A tryptophan in the C-terminal tail of ribosome-binding factor A from Candidatus Acetothermia bacterium was the most distinctive residue of this site, offering a broad aromatic face to a 76-residue minibinder. All structures and binding effects described here were computed, and none was measured.

Target sequence: MNPRVKARIEAEIQRELSDIIATELRDPVLKEFLPDIVGVELSANGQRATVYVFAGDEALREAVLSALARDAGFLRTELAHRMDLRRVPTLRFAWEDPLKRWPL

Starting binder: SNEDYEGLSPEERARRLREALKRIAARHAKGLSKDIAIILEEVPDPRLALEAIAYVTEFYARSMLNSMELAVRRAQ

Backbone model:
Amino acid sequence: MNPRVKARIEAEIQRELSDIIATELRDPVLKEFLPDIVGVELSANGQRATVYVFAGDEALREAVLSALARDAGFLRTELAHRMDLRRVPTLRFAWEDPLKRWPL
Amino acid sequence: SNEDYEGLSPEERARRLREALKRIAARHAKGLSKDIAIILEEVPDPRLALEAIAYVTEFYARSMLNSMELAVRRAQ
Repeated sequence: MNPRVKARIEAEIQRELSDIIATELRDPVLKEFLPDIVGVELSANGQRATVYVFAGDEALREAVLSALARDAGFLRTELAHRMDLRRVPTLRFAWEDPLKRWPL
Repeated sequence: SNEDYEGLSPEERARRLREALKRIAARHAKGLSKDIAIILEEVPDPRLALEAIAYVTEFYARSMLNSMELAVRRAQ
């Protein structure tokens, strides 16, 4: 995949998923502990996306990741409604403290 | 909070919202404090440590305010 196209898709996934999580989910864990998306990594073939998330406290890792995994199908479906892609990637969620993304 | 605001008086909605905002603030303060401690332990160059502290401080402030804004919207 063209690196500029890959980066564009990653940024769009990040924007759209952040909005879907904030506005469309009814999951009580995600409503209480709104996760931030700190990065998206699309696979080379564009079929899988790893969405890196953080919710302010390491103790929330398992609860937040479990909730996102439960909702992954719904999130992918909503993403498909918002993006003009032939194939919307499958979503995998991972936890990453923003400190680990520094320095650039 | 795990609770819906439906059926609550304006006073009870305000009380529940204040409680939610306090939990959001406490959670973000704890995370920020922990990251600053890690930076001070692991980044020996003090100029780089200050840059890392500035970075995580900005992240946690934005994250906190985004969570608080959502909590306010849900209480309306």

That tryptophan, the target's W102, lay against the binder's second helix, which also reached the target's strand residues D36, V38 and F54. The binder's first helix met the target's E32, F33, D57 and L99. Each mutant was compared with the parent sequence, meaning the best design up to that point.

## Mutant 1: I39L

I39L was predicted to bind far worse. In the binder's first helix, I39 had rested against the target's L99, whereas the mutant could not be placed reliably. Leucine is just as hydrophobic but branches farther from the backbone, so shape may have mattered here.

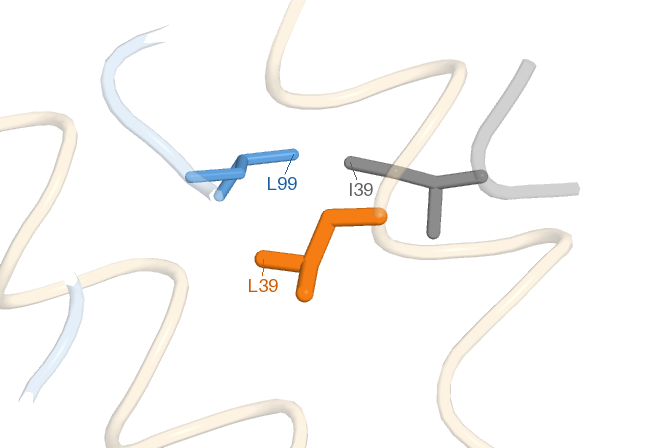
I39L near the target's L99, with the old side chain gray, the new one orange and target residues blue. Dashes in these pictures mark polar contacts in a single prediction; a bond that most other predictions lack is treated as absent in the text.

## Mutant 2: K34R

K34R left predicted binding about the same. The lysine, also in the first helix, had only grazed the target's E58, while arginine formed a salt bridge with the target's D97. Exposed charge pairs compete with water, which may explain why this one earned no advantage.

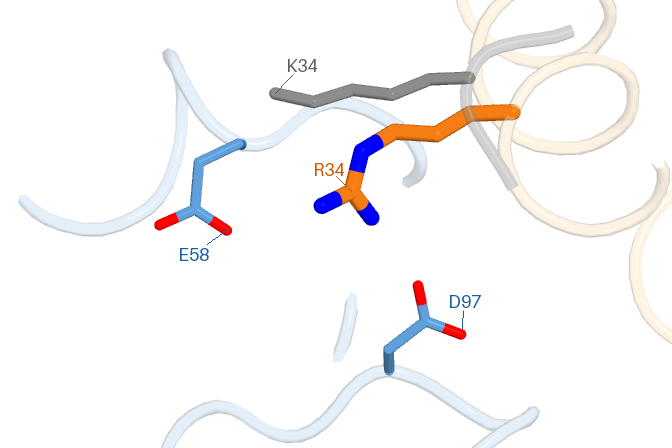
K34R with the target's E58 and D97.

## Mutant 3: K34R and Y60H

Combining K34R with Y60H gave a large predicted loss. The binder's Y60, in the second helix, had leaned on the target's F54, and the mutant had no dependable binding position. Since K34R alone was neutral, the likelier cause was the smaller, more polar histidine facing a hydrophobic ring.

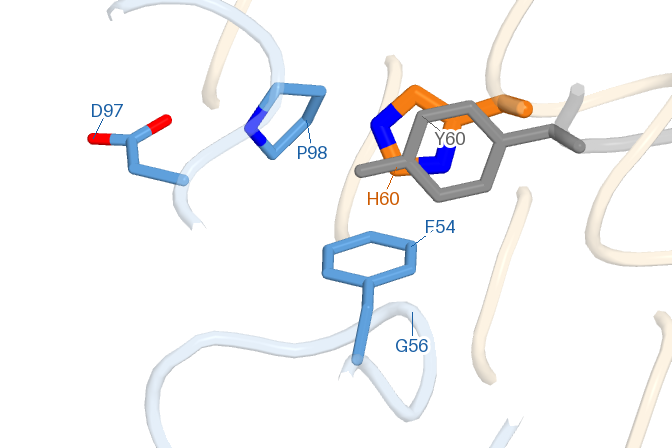
Y60H with the target's F54, G56, D97 and P98.

## Mutant 4: N66A

N66A came out level in the prediction. The second-helix asparagine had brushed the target's L34 and D36, and alanine kept no consistent contact. Apparently little depended on this side chain in the starting design.

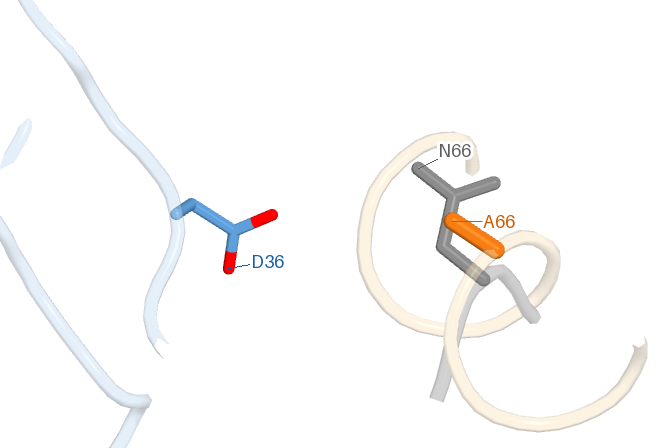
N66A beside the target's D36.

## Mutant 5: Y60L

Y60L was predicted to bind about as well as the parent sequence. Leucine preserved the contact with the target's F54, while the binder's R27 and G31 gained hydrogen bonds to the target's backbone at E32 and G56. Set beside the histidine result, this suggested that position 60 needed hydrophobic surface more than an aromatic ring.

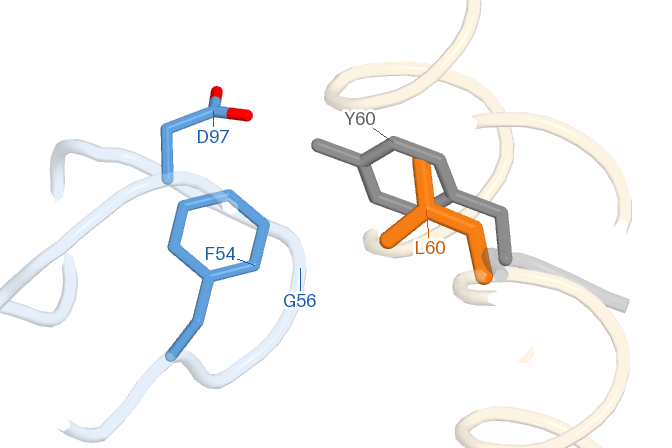
Y60L with the target's F54, G56 and D97.

## Mutant 6: R27I

R27I was predicted to bind more tightly. The first-helix arginine had lain against the target's F33 and D57 and hydrogen-bonded to the backbone of its A55. Isoleucine gave up that bond and settled against the target's F33, G56 and L60. A compact hydrophobic group probably suited this largely nonpolar patch better than a long charged one. R27I became part of the parent sequence.

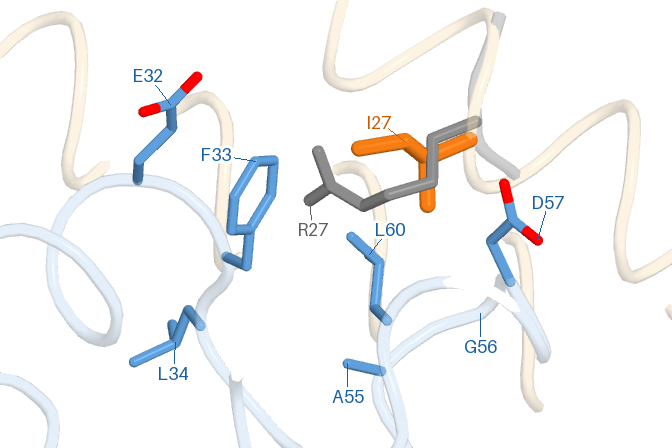
R27I among target residues including F33, A55, G56, D57 and L60.

## Mutant 7: D35T

D35T produced a large predicted gain and was carried forward. The first-helix aspartate had touched the target's L99 while sitting close to its negatively charged D97. Threonine kept the L99 contact without the charge, so relief of repulsion was a plausible cause.

The binder also shifted. Its K34 replaced its K30 as the salt-bridge partner of the target's D57, its H28 reached the target's G56, and its R23 went from a salt bridge to simple contact with the target's E32.

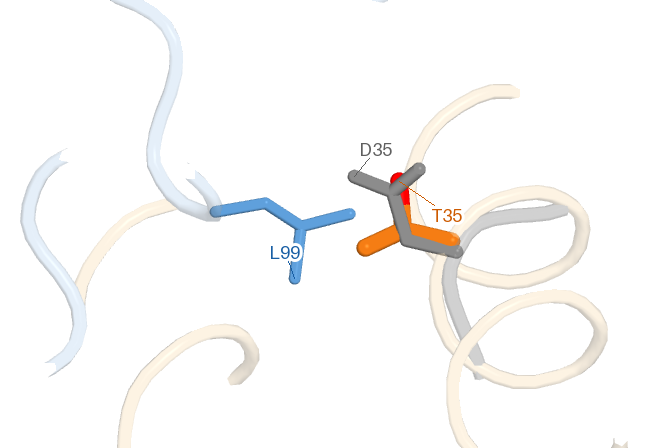
D35T beside the target's L99, with the old binder laid onto the new pose.

## Mutant 8: A52D and F59M

A52D with F59M fell far behind in the prediction. On the second helix, A52 had touched the target's W102, and F59 had covered the target's V38, F54, E96 and P98. No trustworthy complex emerged for the mutant. A carboxylate against tryptophan could have been costly, as could reshaping position 59, but the effects were not separated.

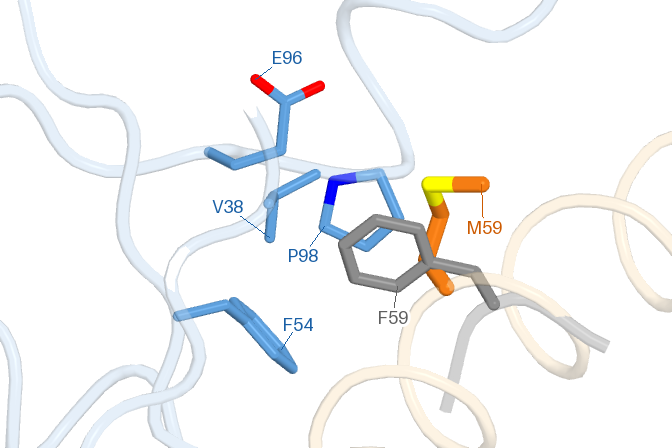
F59M with the target's V38, F54, E96 and P98, the mutant laid onto the earlier design's pose.

## Mutant 9: S63E

S63E was predicted to bind far more weakly. The binder's serine, midway along the second helix, had hydrogen-bonded to the target's D36 and sat against its F54. With glutamate, the binder's placement became uncertain. The longer side chain probably crowded this spot, besides bringing a negative charge toward an aspartate.

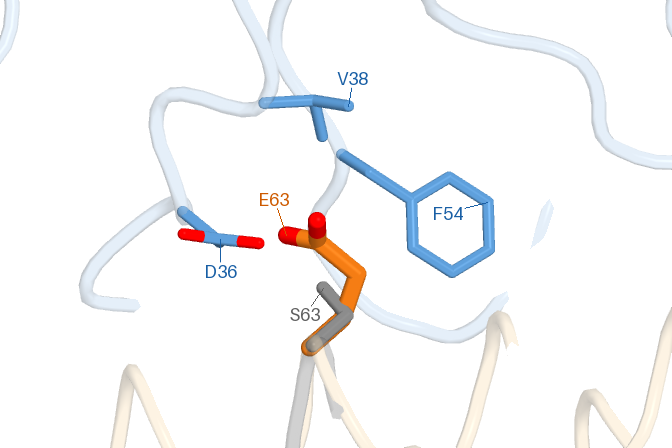
S63E with the target's D36, V38 and F54, the mutant laid onto the earlier design's pose.

## Mutant 10: A20H and A52K

Together, A20H and A52K outperformed the parent sequence in silico, and both were kept. The binder's A20, in the first helix, had made no lasting contact, but histidine reached the target's E32 and L34 and hydrogen-bonded to the E32 backbone. Lysine at 52 retained alanine's contact with the target's W102, added its L104 and hydrogen-bonded to the backbone of its P103.

Lysine can lay its hydrocarbon stem along a ring while its tip finds a carbonyl, which seemed to suit this tail. Salt bridges also appeared from the binder's E3 and R23 to the target's K31 and E32, respectively. Neither change could be credited alone.

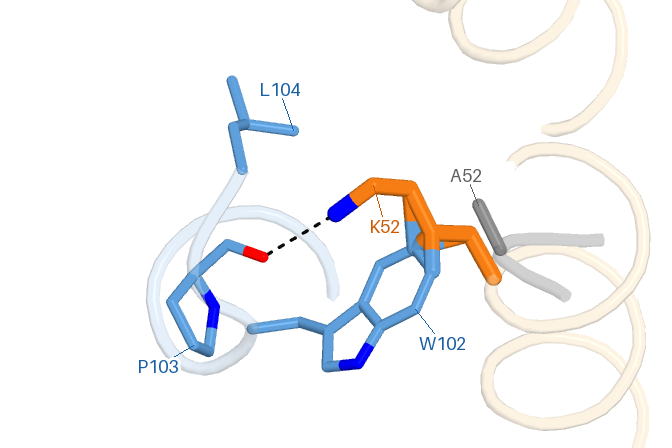
A52K with the target's W102, P103 and L104.

## Mutant 11: K52P and Y55I

K52P plus Y55I made no clear difference to predicted binding. Proline still touched the target's W102 but lost lysine's links to its P103 and L104. Isoleucine at 55 met the target's R101, where tyrosine had met W102. The binder's I39, E42 and V43 picked up contact with that tryptophan, perhaps compensating.

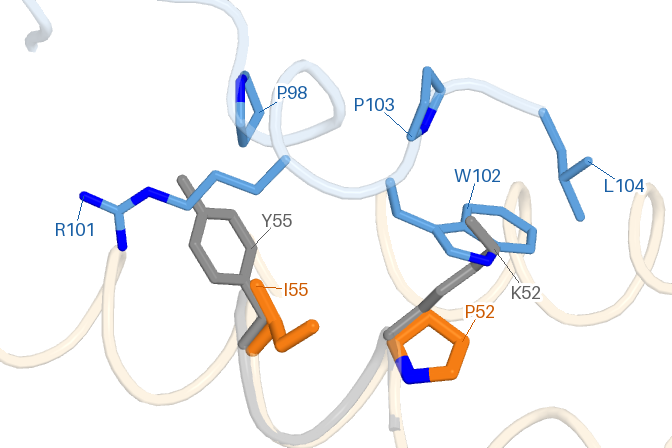
K52P and Y55I with the target's P98, R101, W102, P103 and L104.

## Mutant 12: H20W and R74E

H20W and R74E together underperformed badly in silico. Tryptophan kept contact with the target's L34 but lost histidine's hydrogen bond to the target's E32 backbone. Near the binder's C-terminus, R74 had touched the target's A22, K31 and L34, despite sharing the lysine's charge. Glutamate traded those contacts for a salt bridge with K31.

Elsewhere, the binder's E3 lost its own bridge to the target's K31, and the binder's S63 lost its hydrogen bond to the target's D36. These losses may have outweighed the new charge pair, though neither change was tested alone.

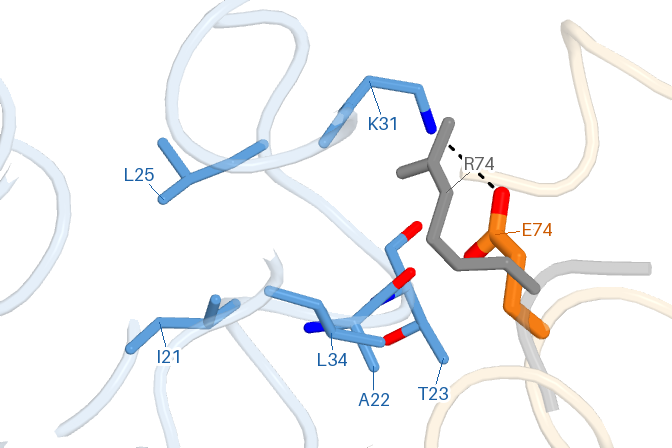
R74E with target residues including A22, K31 and L34.

## Mutant 13: F59K

For F59K, predicted binding was essentially unchanged. Lysine gave up phenylalanine's contacts with the target's V38 and F54 but stayed against its E96 and P98, forming a salt bridge with E96 and a hydrogen bond to the target's D97 backbone. Polar interactions apparently made up for the lost hydrophobic ones.

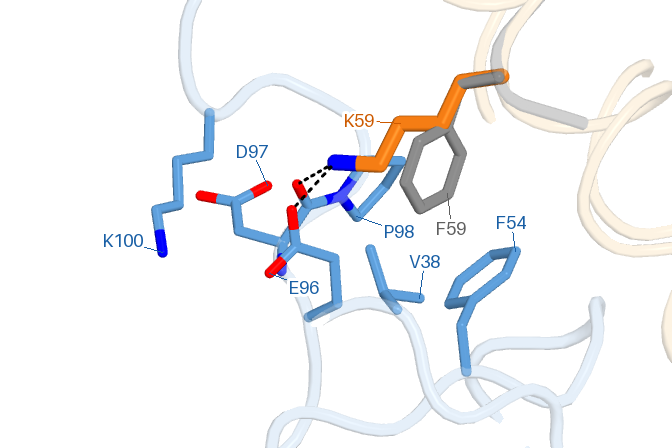
F59K with target residues including V38, F54, E96, D97 and P98.

## Mutant 14: S63K and A71W

A large predicted loss followed S63K with A71W. The binder's S63 had hydrogen-bonded to the target's D36, and its A71, farther along the helix, had only skimmed the target's L34. The mutant found no convincing position. Lysine and glutamate both appearing in large losses hinted that size mattered at 63, although the bulky tryptophan could also have been responsible.

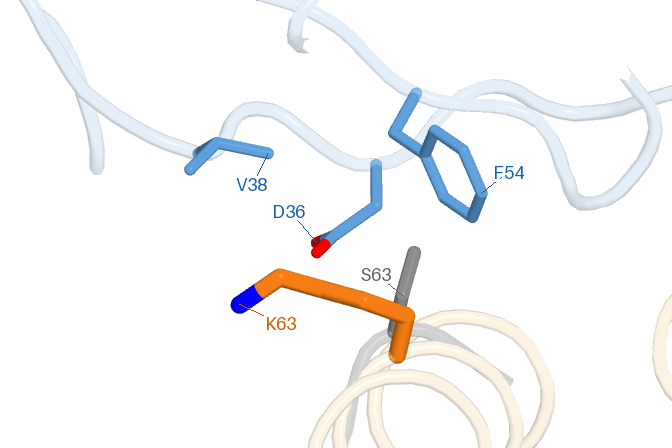
S63K with the target's D36, V38 and F54.

## Mutant 15: Y60R

Y60R was predicted to bind much worse. Tyrosine had covered the target's F54, G56 and P98, whereas arginine turned to a salt bridge with the target's D36 and a hydrogen bond to its L34 backbone. These evidently did not replace the hydrophobic cover, an interpretation consistent with both the leucine and histidine mutants.

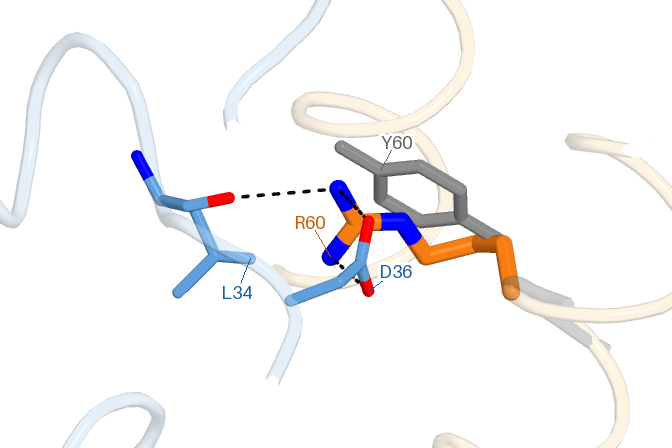
Y60R with the target's L34 and D36, the old binder laid onto the new pose.

## Mutant 16: E51H

E51H brought neither a predicted gain nor a loss. Both glutamate and histidine lay against the target's W102, suggesting that this second-helix position had no strong need for a negative charge.

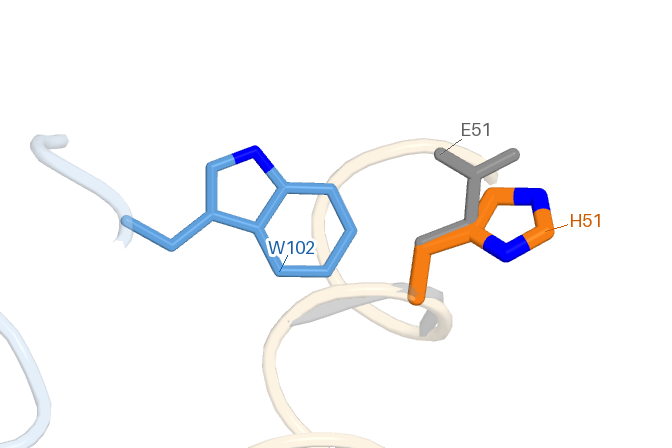
E51H beside the target's W102.

## Mutant 17: L70M and R74V

L70M with R74V performed like the parent sequence in silico. Methionine kept leucine's contacts with the target's S18, A22 and L34 and added its I21. Valine stayed against the target's A22 and L34 without placing a positive charge near its K31. The binder's R73, however, lost touch with the target's A22 and T23, possibly offsetting any benefit.

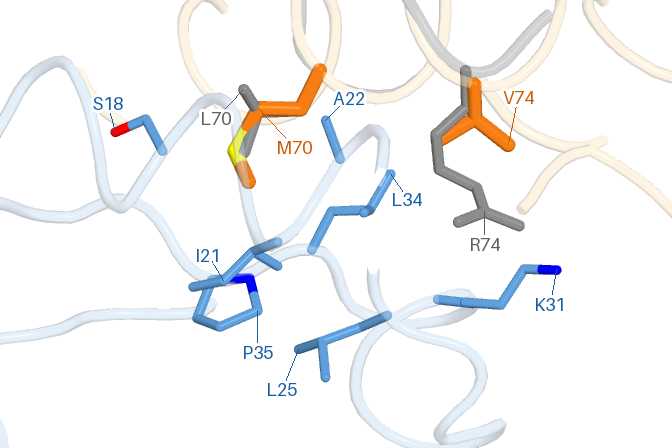
L70M and R74V with target residues including S18, I21, A22, K31 and L34.

## Mutant 18: F59N and R74M

F59N and R74M were jointly predicted to leave binding much as it was. Of phenylalanine's partners, asparagine retained only the target's P98. Methionine touched the target's A22 and K31 without arginine's charge repulsion. The contacts did not explain why so much could be lost so cheaply, but this result and F59K made A52D the likelier problem in mutant 8.

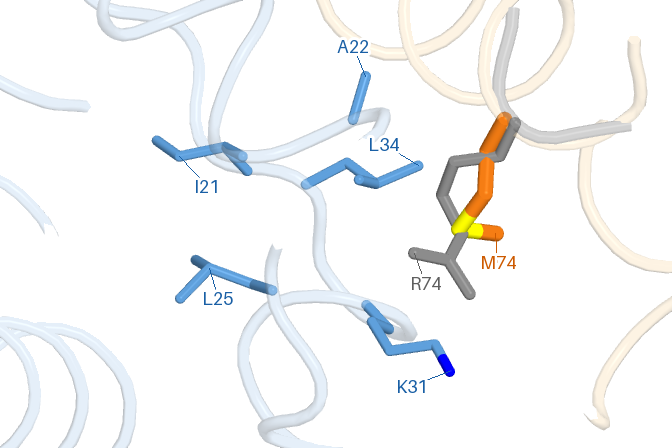
R74M with target residues including A22, K31 and L34.

## What the target wanted

The best design was mutant 10, which carried A20H, R27I, D35T and A52K and was predicted to bind far better than the starting binder.

Final binder: SNEDYEGLSPEERARRLREHLKRIAAIHAKGLSKTIAIILEEVPDPRLALEKIAYVTEFYARSMLNSMELAVRRAQ

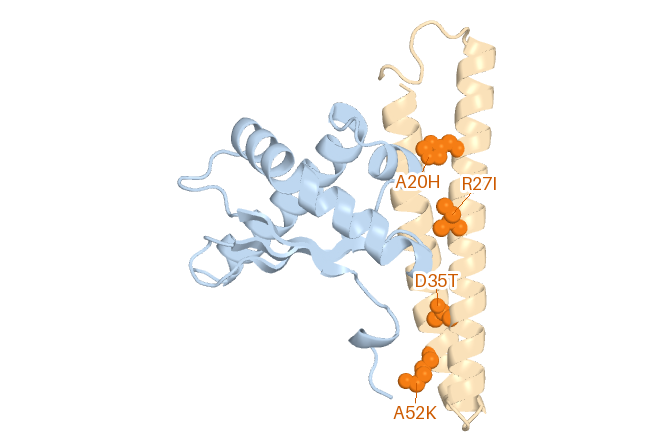
The final complex, with the target pale blue, the binder pale orange and side chains that differ from the start shown as orange spheres.

On the binder's first helix, the predictions favored a compact hydrophobe at 27 against the target's F33 and L60, an uncharged threonine at 35 near its D97 and L99, and isoleucine over leucine at 39. On the second helix, they favored tyrosine or leucine at 60 over the target's F54, and a small hydrogen-bonding serine at 63 beside its D36. Histidine at 20 and lysine at 52 were favored as a pair, both reaching the target's backbone.

Binder positions 51, 59, 66 and 70 tolerated the alternatives seen in neutral mutants, and 74 accepted hydrophobic residues in combination with other changes. The predictions argued against acids at 35 and probably 52, histidine or arginine at 60, and long charged side chains at 63. A new salt bridge was no guarantee of a predicted gain, particularly when it came at the cost of covering the target's F54 from position 60.